The binder covered a surface of the PH domain of human oxysterol-binding protein-related protein 9 where exposed β-strands, largely nonpolar, ran between acidic loops and the C-terminal helix. All structures and binding outcomes here were computed, and none has been tested at the bench.

Target sequence: ASIMEGPLSKWTNVMKGWQYRWFVLDYNAGLLSYYTSKDKMMRGSRRGCVRLRGAVIGIDDEDDSTFTITVDQKTFHFQARDADEREKWIHALEETIL

Starting design, an 86-residue minibinder: QPSEEEKRKYLREIAYYFLRQLALIAASGLSPRYQAQATKVAEDWFERRLARFARSGKVPKSFKFERRNRHLRRQIRRLKRAERRQ

The two are predicted to dock like this:
Amino acid sequence: ASIMEGPLSKWTNVMKGWQYRWFVLDYNAGLLSYYTSKDKMMRGSRRGCVRLRGAVIGIDDEDDSTFTITVDQKTFHFQARDADEREKWIHALEETIL
Amino acid sequence: QPSEEEKRKYLREIAYYFLRQLALIAASGLSPRYQAQATKVAEDWFERRLARFARSGKVPKSFKFERRNRHLRRQIRRLKRAERRQ
Repeated sequence: ASIMEGPLSKWTNVMKGWQYRWFVLDYNAGLLSYYTSKDKMMRGSRRGCVRLRGAVIGIDDEDDSTFTITVDQKTFHFQARDADEREKWIHALEETIL
Repeated sequence: QPSEEEKRKYLREIAYYFLRQLALIAASGLSPRYQAQATKVAEDWFERRLARFARSGKVPKSFKFERRNRHLRRQIRRLKRAERRQ
């Protein structure tokens, strides 16, 4: 099985704002898991996950570092460190989405 | 500072582009569930554009509408593949 992993910031709410998370994309499972740190990932302590079946990726024309995943009427907001990292994640997610 | 006419033109362009996105989704052949997913993305884009304009009053010199069209069409293609595999 093939995976991609790395850091992204995820929007949580107006009180906490953008929160750093370690993300693991499992291409075969169609699952994007996130952990509060890489250490938590290595210990199997998952913070949450997003099933990607039927997901739609959204982009912002004026902010090359952000993107969204919309699935089951919920929208998750992400911010990569730069435009190149965003494109890598979008490509991987699009390869995963059934 | 943009003129009132420039602001109105920008708002019309945003609305027109949004309606074009909805038309692409409606003509896509996707199931209602997947159309709703794509529609929510278009709606979120529209709302963010309006909110950004309401806060700043700024009008960009140009739009990247072609990039948005290509992106939406790619998402529709991927959803169609997902439906065929079901």

At the start, the binder's second helix lay across target V56 and T70, with arginines reaching the acidic loop at target D60, D61 and E62. Its third helix ran along target I57 toward E94 and L98. Each trial made one or two replacements in the parent sequence, meaning the best design up to that point.

## Trial 1: R81K

With R81K in place, the target was predicted to be engaged less well than by the parent sequence. R81, in the third helix, had no lasting contact with the target, and the lysine only grazed target L98. The charge was unchanged, and the contacts did not explain the decline. The replacement was dropped.

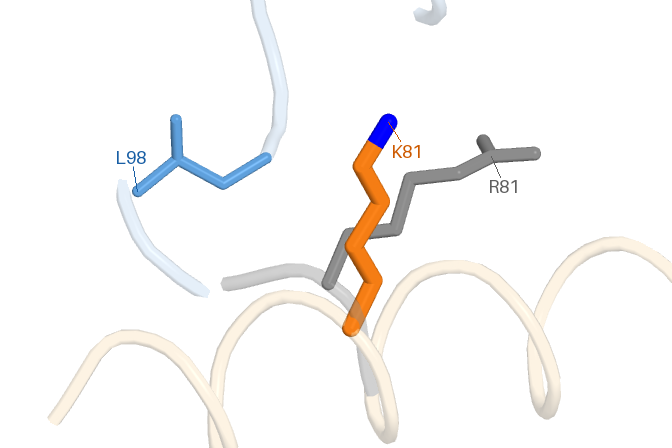
R81K near target L98, with the old side chain in gray, the new one in orange and the target in blue. Only one of the repeated predictions is pictured each time, with dashes for its possible hydrogen bonds; the description keeps to bonds found in a majority of the models.

## Trial 2: R68Q/R78L

The modeled pair R68Q/R78L appeared to leave binding about the same. In the third helix, R68 had formed a salt bridge with target D61 and a hydrogen bond to the backbone of I59, whereas glutamine merely brushed I59. Leucine at 78 gave up a hydrogen bond to the target E94 backbone but lay against E94 and L98, and binder R81 also met L98. New nonpolar contact may have offset the lost polar bonds. The parent sequence was kept.

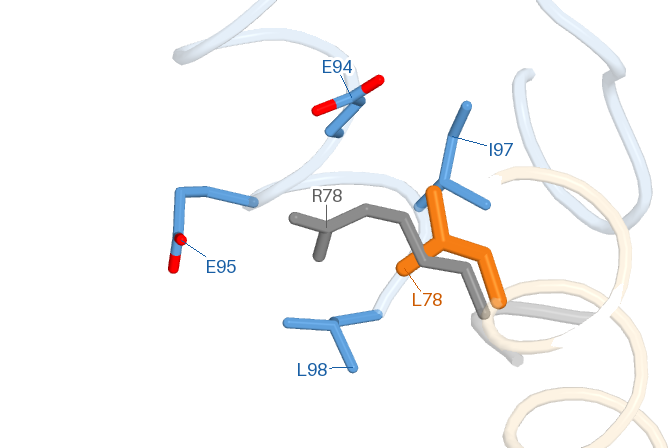
R78L beside target E94, E95, I97 and L98.

## Trial 3: V41I

Modeling suggested that, upon V41I, the binder lost much of its affinity. V41, in the second helix, had rested on target V56 and T70, and the isoleucine variant could not be placed reliably on the target. Isoleucine adds just one carbon, so the helix probably had little room to spare above these strands. Valine stayed.

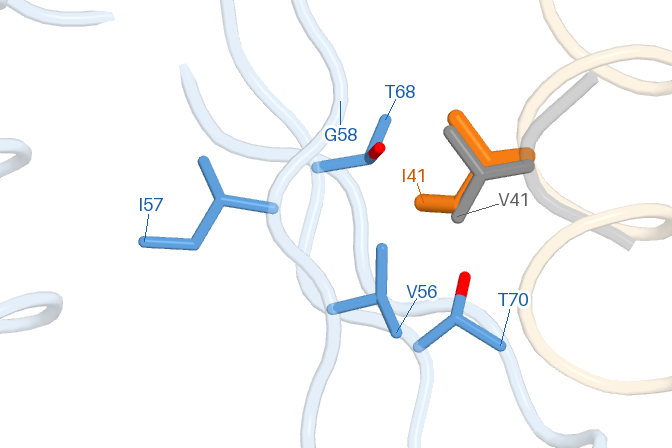
V41I among target V56, I57, G58, T68 and T70.

## Trial 4: R52G

With R52G, the binder might well hold the target less avidly, according to the model. R52, in the second helix, had formed salt bridges with target D60 and E62, and glycine made no lasting contact. Binder R49 traded target D61 for D60. Removing a positive charge from the acidic loop was a likely cost, and glycine also tends to loosen helices. R52 was retained.

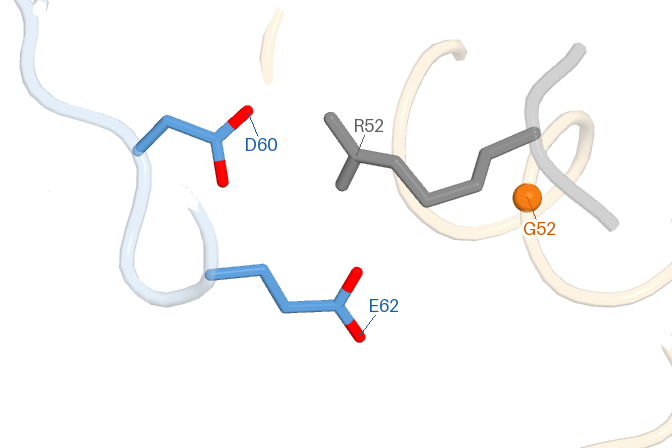
R52G opposite target D60 and E62.

## Trial 5: R49H/R78H

Versus the parent sequence, R49H/R78H was predicted to bind far worse. R49 had formed salt bridges with target D61 and E62, and R78 had bonded to the backbone of target E94. The variant had no dependable binding position. Histidine is shorter than arginine and mostly neutral, so it plausibly served these acidic sites poorly, though the two effects could not be separated. Neither replacement was kept.

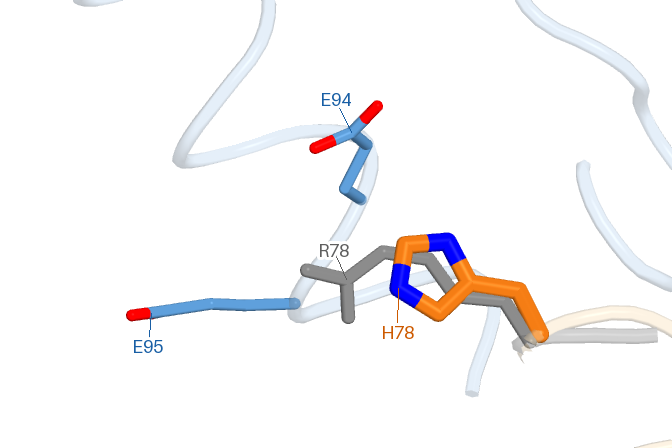
R78H near target E94 and E95.

## Trial 6: L79I

One would expect the L79I variant to bind more weakly than the parent sequence. In the third helix, leucine had covered target G54 and V56, while isoleucine met L98 instead. Despite some new contacts elsewhere, binder H71 lost its hydrogen bond to the target I57 backbone, and binder Q75 left target V56. Branching close to the backbone may have shifted how the helix sat on the strand. Leucine remained.

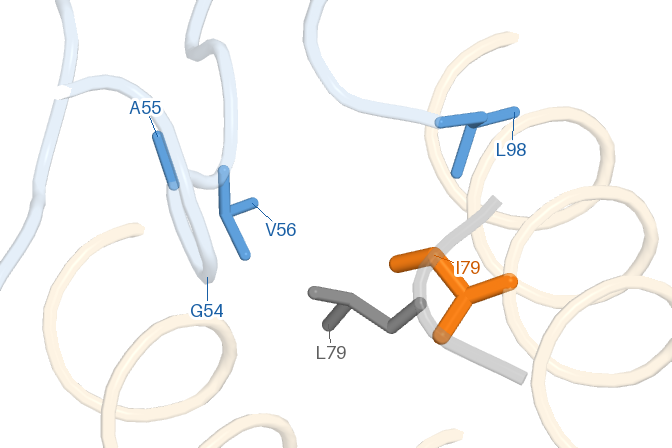
L79I with target G54, A55, V56 and L98.

## Trial 7: A38L/R49K

With A38L/R49K in place, computed engagement of the target improved. In the second helix, A38 had scarcely reached target V56, but leucine settled against it, and binder Y34 and Q37 joined in as V41 drew away. Lysine at 49 preserved the salt bridges to target D61 and E62. Fuller burial of V56 was a plausible explanation, although neither replacement was tested alone. The pair became part of the parent sequence.

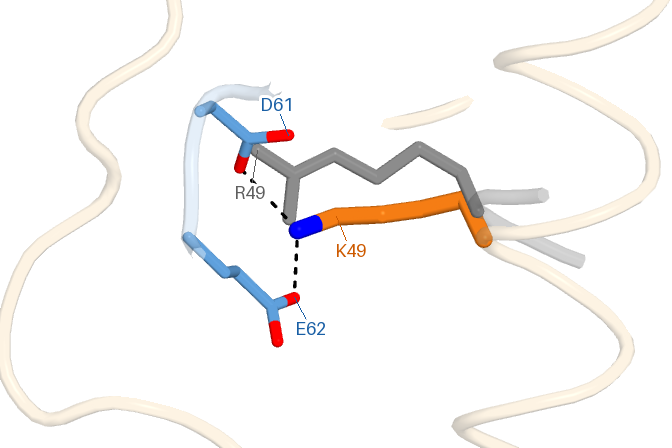
R49K facing target D61 and E62.

## Trial 8: Q37R

Q37R appeared in the model to impair binding. Q37, in the second helix, had lain against target V56, T70 and V71 and hydrogen-bonded to Q73. Arginine bonded to the target G54 backbone and formed a salt bridge with D72, but gave up V71 and Q73. Binder R33 lost its own bridge to D72, and Y34 left V56. The long side chain seemed to displace its neighbors' interactions, and it was not adopted.

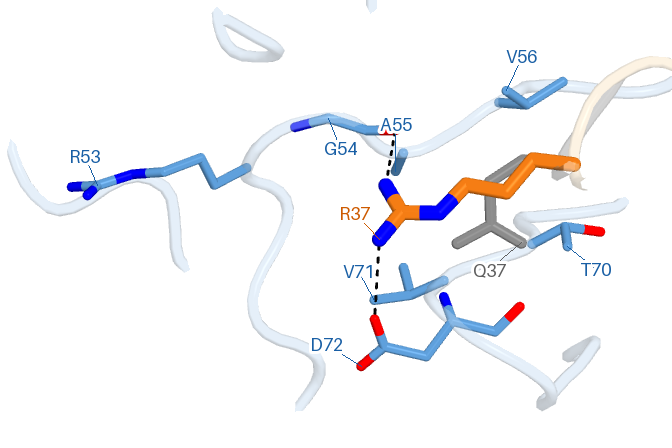
Q37R amid target G54, V56, T70, V71 and D72.

## Trial 9: R78K

Modeling indicated that the binder lost affinity upon R78K. In the current parent sequence, R78 formed a salt bridge with target E95 and leaned on L98. Lysine kept L98 and paired with E94 instead. Positive charge alone was apparently not enough, perhaps because arginine's longer, broader side chain fitted the end of the target helix better. Arginine stayed.

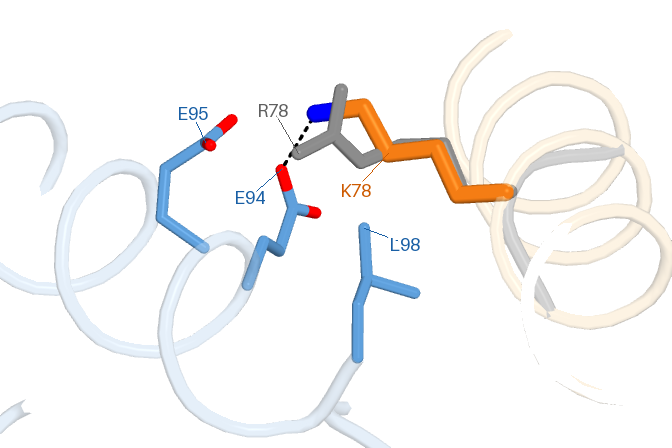
R78K beside target E94, E95 and L98.

## Trial 10: L38Q/R48I

With L38Q/R48I, the modeled binder might well bind far less avidly. Glutamine at 38 still touched target V56, but set a polar amide against a nonpolar side chain. Isoleucine at 48, farther along the second helix, lost the salt bridge to target D60 and found no substitute. Binder Q37 also left target T70, and Q75 left V56. Either mismatch could have contributed, and both replacements were discarded.

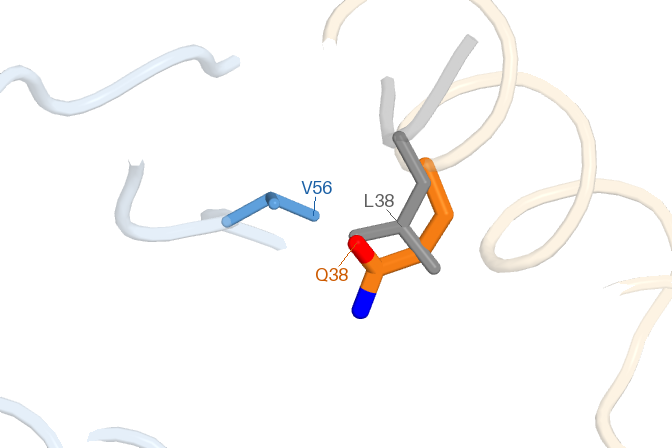
L38Q next to target V56.

## Trial 11: R81E

Compared with the parent sequence, R81E was predicted to bind better. Neither side chain made a lasting contact with the target, so the contacts offered no explanation. Since lysine had fared worse here, one possibility was that a negative charge steadied the arginine-rich third helix. E81 was carried forward.

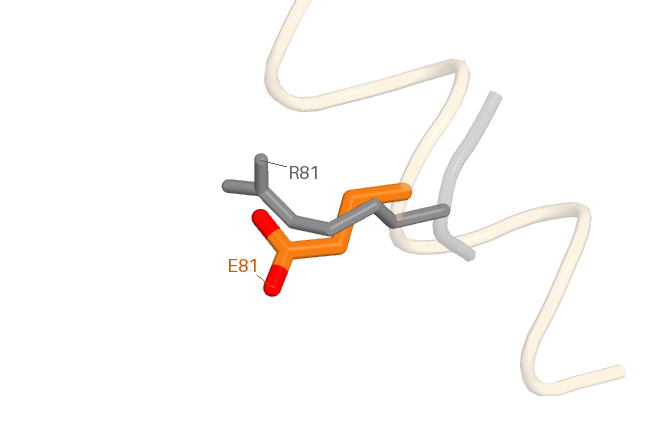
R81E, with no target residue close enough to be drawn.

## Trial 12: A36R

The A36R variant would be expected to bind about as tightly as the parent sequence. A36, in the second helix, had no lasting target contact, and arginine only skimmed target Q73. The position seemed peripheral enough to accept a large side chain without profiting from it. Alanine was kept.

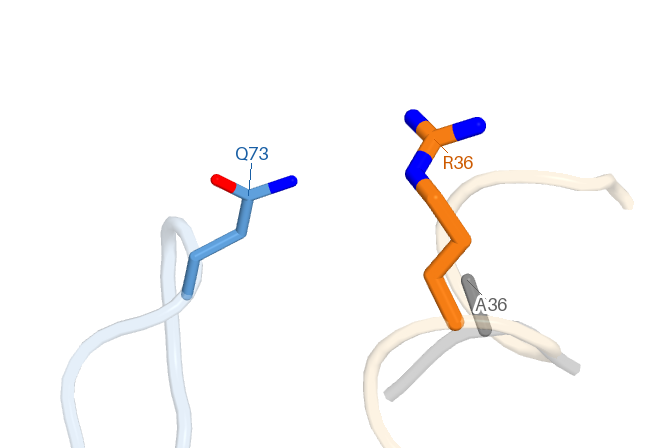
A36R near target Q73.

## Trial 13: K40I

With K40I in place, the model had the target engaged better than by the parent sequence. Both side chains lay against target T70 and Q73 from the second helix. Lysine had formed no salt bridge there, so isoleucine probably covered the same surface without the cost of partly burying a charge. Binder R48 gained contact with target H77, while A82 left target L98. I40 entered the parent sequence.

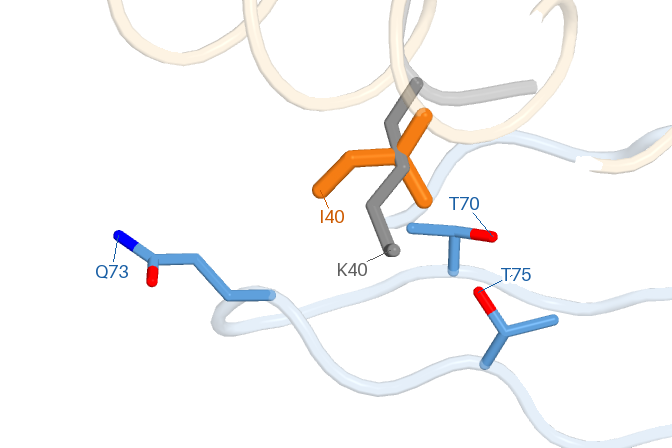
K40I over target T70, Q73 and T75.

## Trial 14: R78H/L79F

The modeled pair R78H/L79F appeared to impair binding severely. R78 had been resting on target L98, and L79 lightly touched target V56. The variant could not be positioned with confidence. Two rigid rings may have fitted poorly where the third helix crossed the target. R78H had now appeared in two large predicted losses, but never alone, so its share remained uncertain. The parent sequence stood.

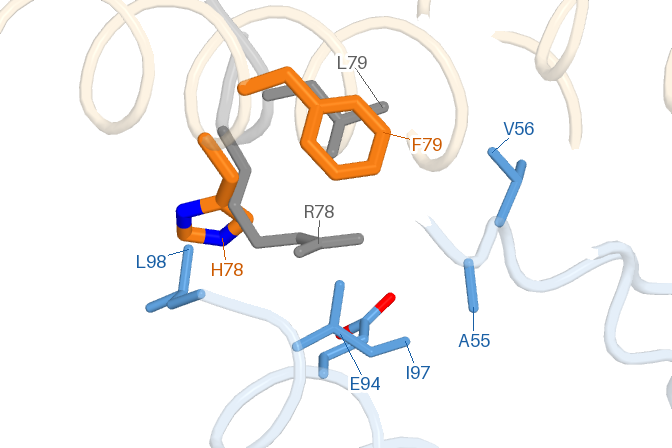
R78H/L79F near target A55, V56, E94, I97 and L98.

## Trial 15: Q37N/V41A

Modeling suggested that the binder gained affinity upon Q37N/V41A. Asparagine kept glutamine's contacts with target V56, T70 and V71, but hydrogen-bonded to the backbone of G54 instead of Q73. V41 had by now only grazed the strands, and alanine just brushed target T70. Binder D44 gained contact with target T75, K64 with D61, and R78 a salt bridge with E94, while R52 and R68 each lost some contact. Shorter side chains may have let the second helix seat better, consistent with the predicted losses for Q37R and V41I, though neither replacement could be credited alone. Both were carried forward.

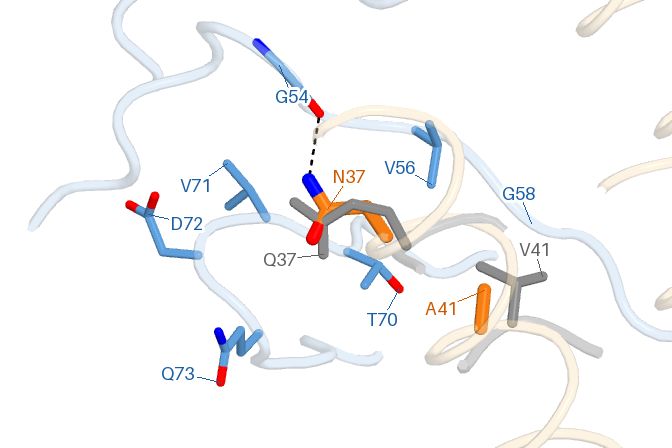
Q37N/V41A over target G54, V56, G58, T70, V71 and Q73.

## Trial 16: A36R/V59T

With A36R/V59T, the binder might well bind much less avidly, the model indicated. R36 lay against target Q73, which alanine had not reached, and binder loop position 59 had no lasting target contact as either valine or threonine. Binder N37 lost target V71, R78 and L79 lost target L98, and binder R67 came near the like-charged target R86. A36R had been about neutral in an earlier parent sequence, which hinted that V59T disturbed the binder's fold, without proving it. Neither was kept.

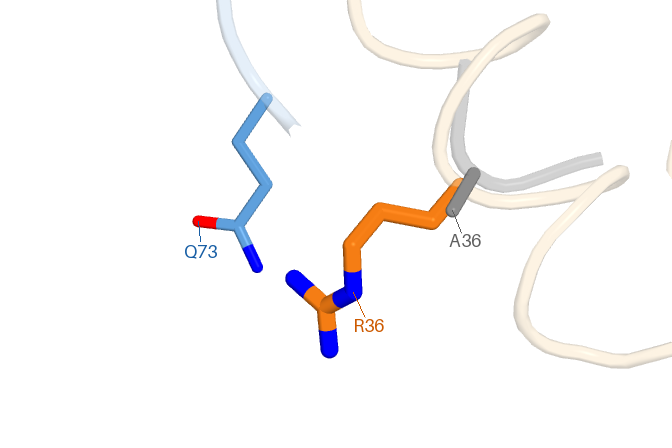
A36R beside target Q73.

## Trial 17: R33Y/Y34Q

Against the parent sequence, R33Y/Y34Q was computed to bind far worse. R33, in the second helix, had lain on target R53 and G54 despite the like charge of R53. Tyrosine removed that pairing and hydrogen-bonded to target D72. Glutamine at 34 kept target G54 but lost the V56 contact of the aromatic ring, and binder N37 lost V56 and T70. Uncovering the nonpolar patch may have outweighed any relief of repulsion. The pair was dropped.

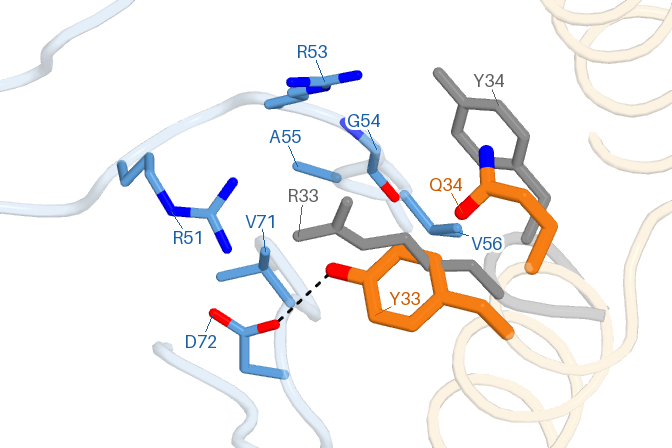
R33Y/Y34Q near target R53, G54, V56 and D72.

## Trial 18: R70A

One would expect the R70A variant to bind about as tightly as the parent sequence. Neither arginine nor alanine at this third-helix position made lasting contact with the target, although binder A82 regained target L98. The side chain seemed dispensable, and the parent sequence was left unchanged.

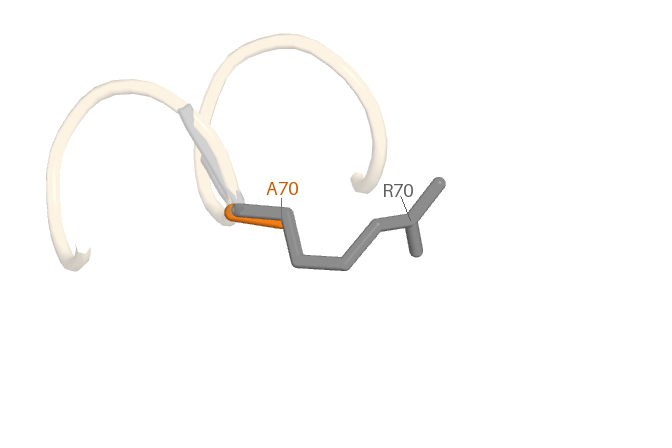
R70A, with no target residue near enough to be shown.

## The resulting design

The best design overall came from trial 15 and carried Q37N/A38L/K40I/V41A/R49K/R81E. It was predicted to bind far better than the starting design, with a confidently modeled interface.

Final sequence: QPSEEEKRKYLREIAYYFLRQLALIAASGLSPRYQANLTIAAEDWFERKLARFARSGKVPKSFKFERRNRHLRRQIRRLKEAERRQ

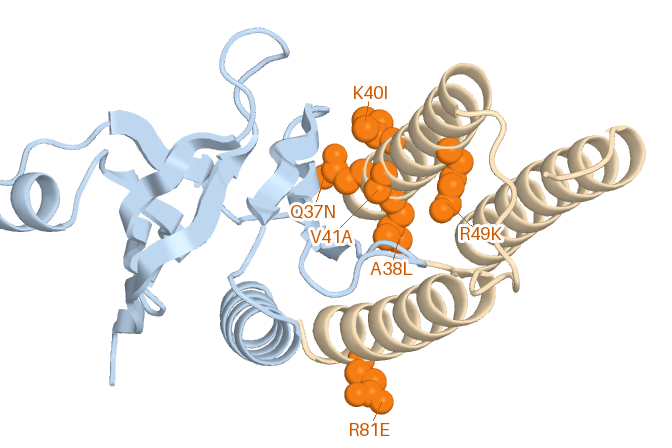
The whole final complex, with the target in pale blue, the binder in pale orange and the side chains that differ from the start as orange spheres.

## What the target wants from a binder

The predictions favored close, uncharged cover over target V56 and T70, supplied by binder Y34, N37, L38 and I40. Fit mattered alongside hydrophobicity: short side chains at 37 and 41 were favored as a pair, whereas arginine at 37 and isoleucine at 41 were each disfavored.

At the target's acidic loop, the models favored keeping positive residues at binder 48, 49 and 52, with lysine acceptable at 49. Along the third helix, H71 and Q75 met target I57, Q75 and R68 bonded to the target backbone, and R74 and R78 paired with the glutamates of the target helix. Arginine was preferred to lysine at 78, and leucine to isoleucine at 79. Glutamate was favored at 81 despite making no lasting contact.

The predictions argued against glycine at 52 and, less certainly because they came in pairs, against glutamine at 34 or 38, histidine at 49 or 78, phenylalanine at 79 and threonine at 59. Single replacements at the peripheral positions 36 and 70 offered no predicted gain.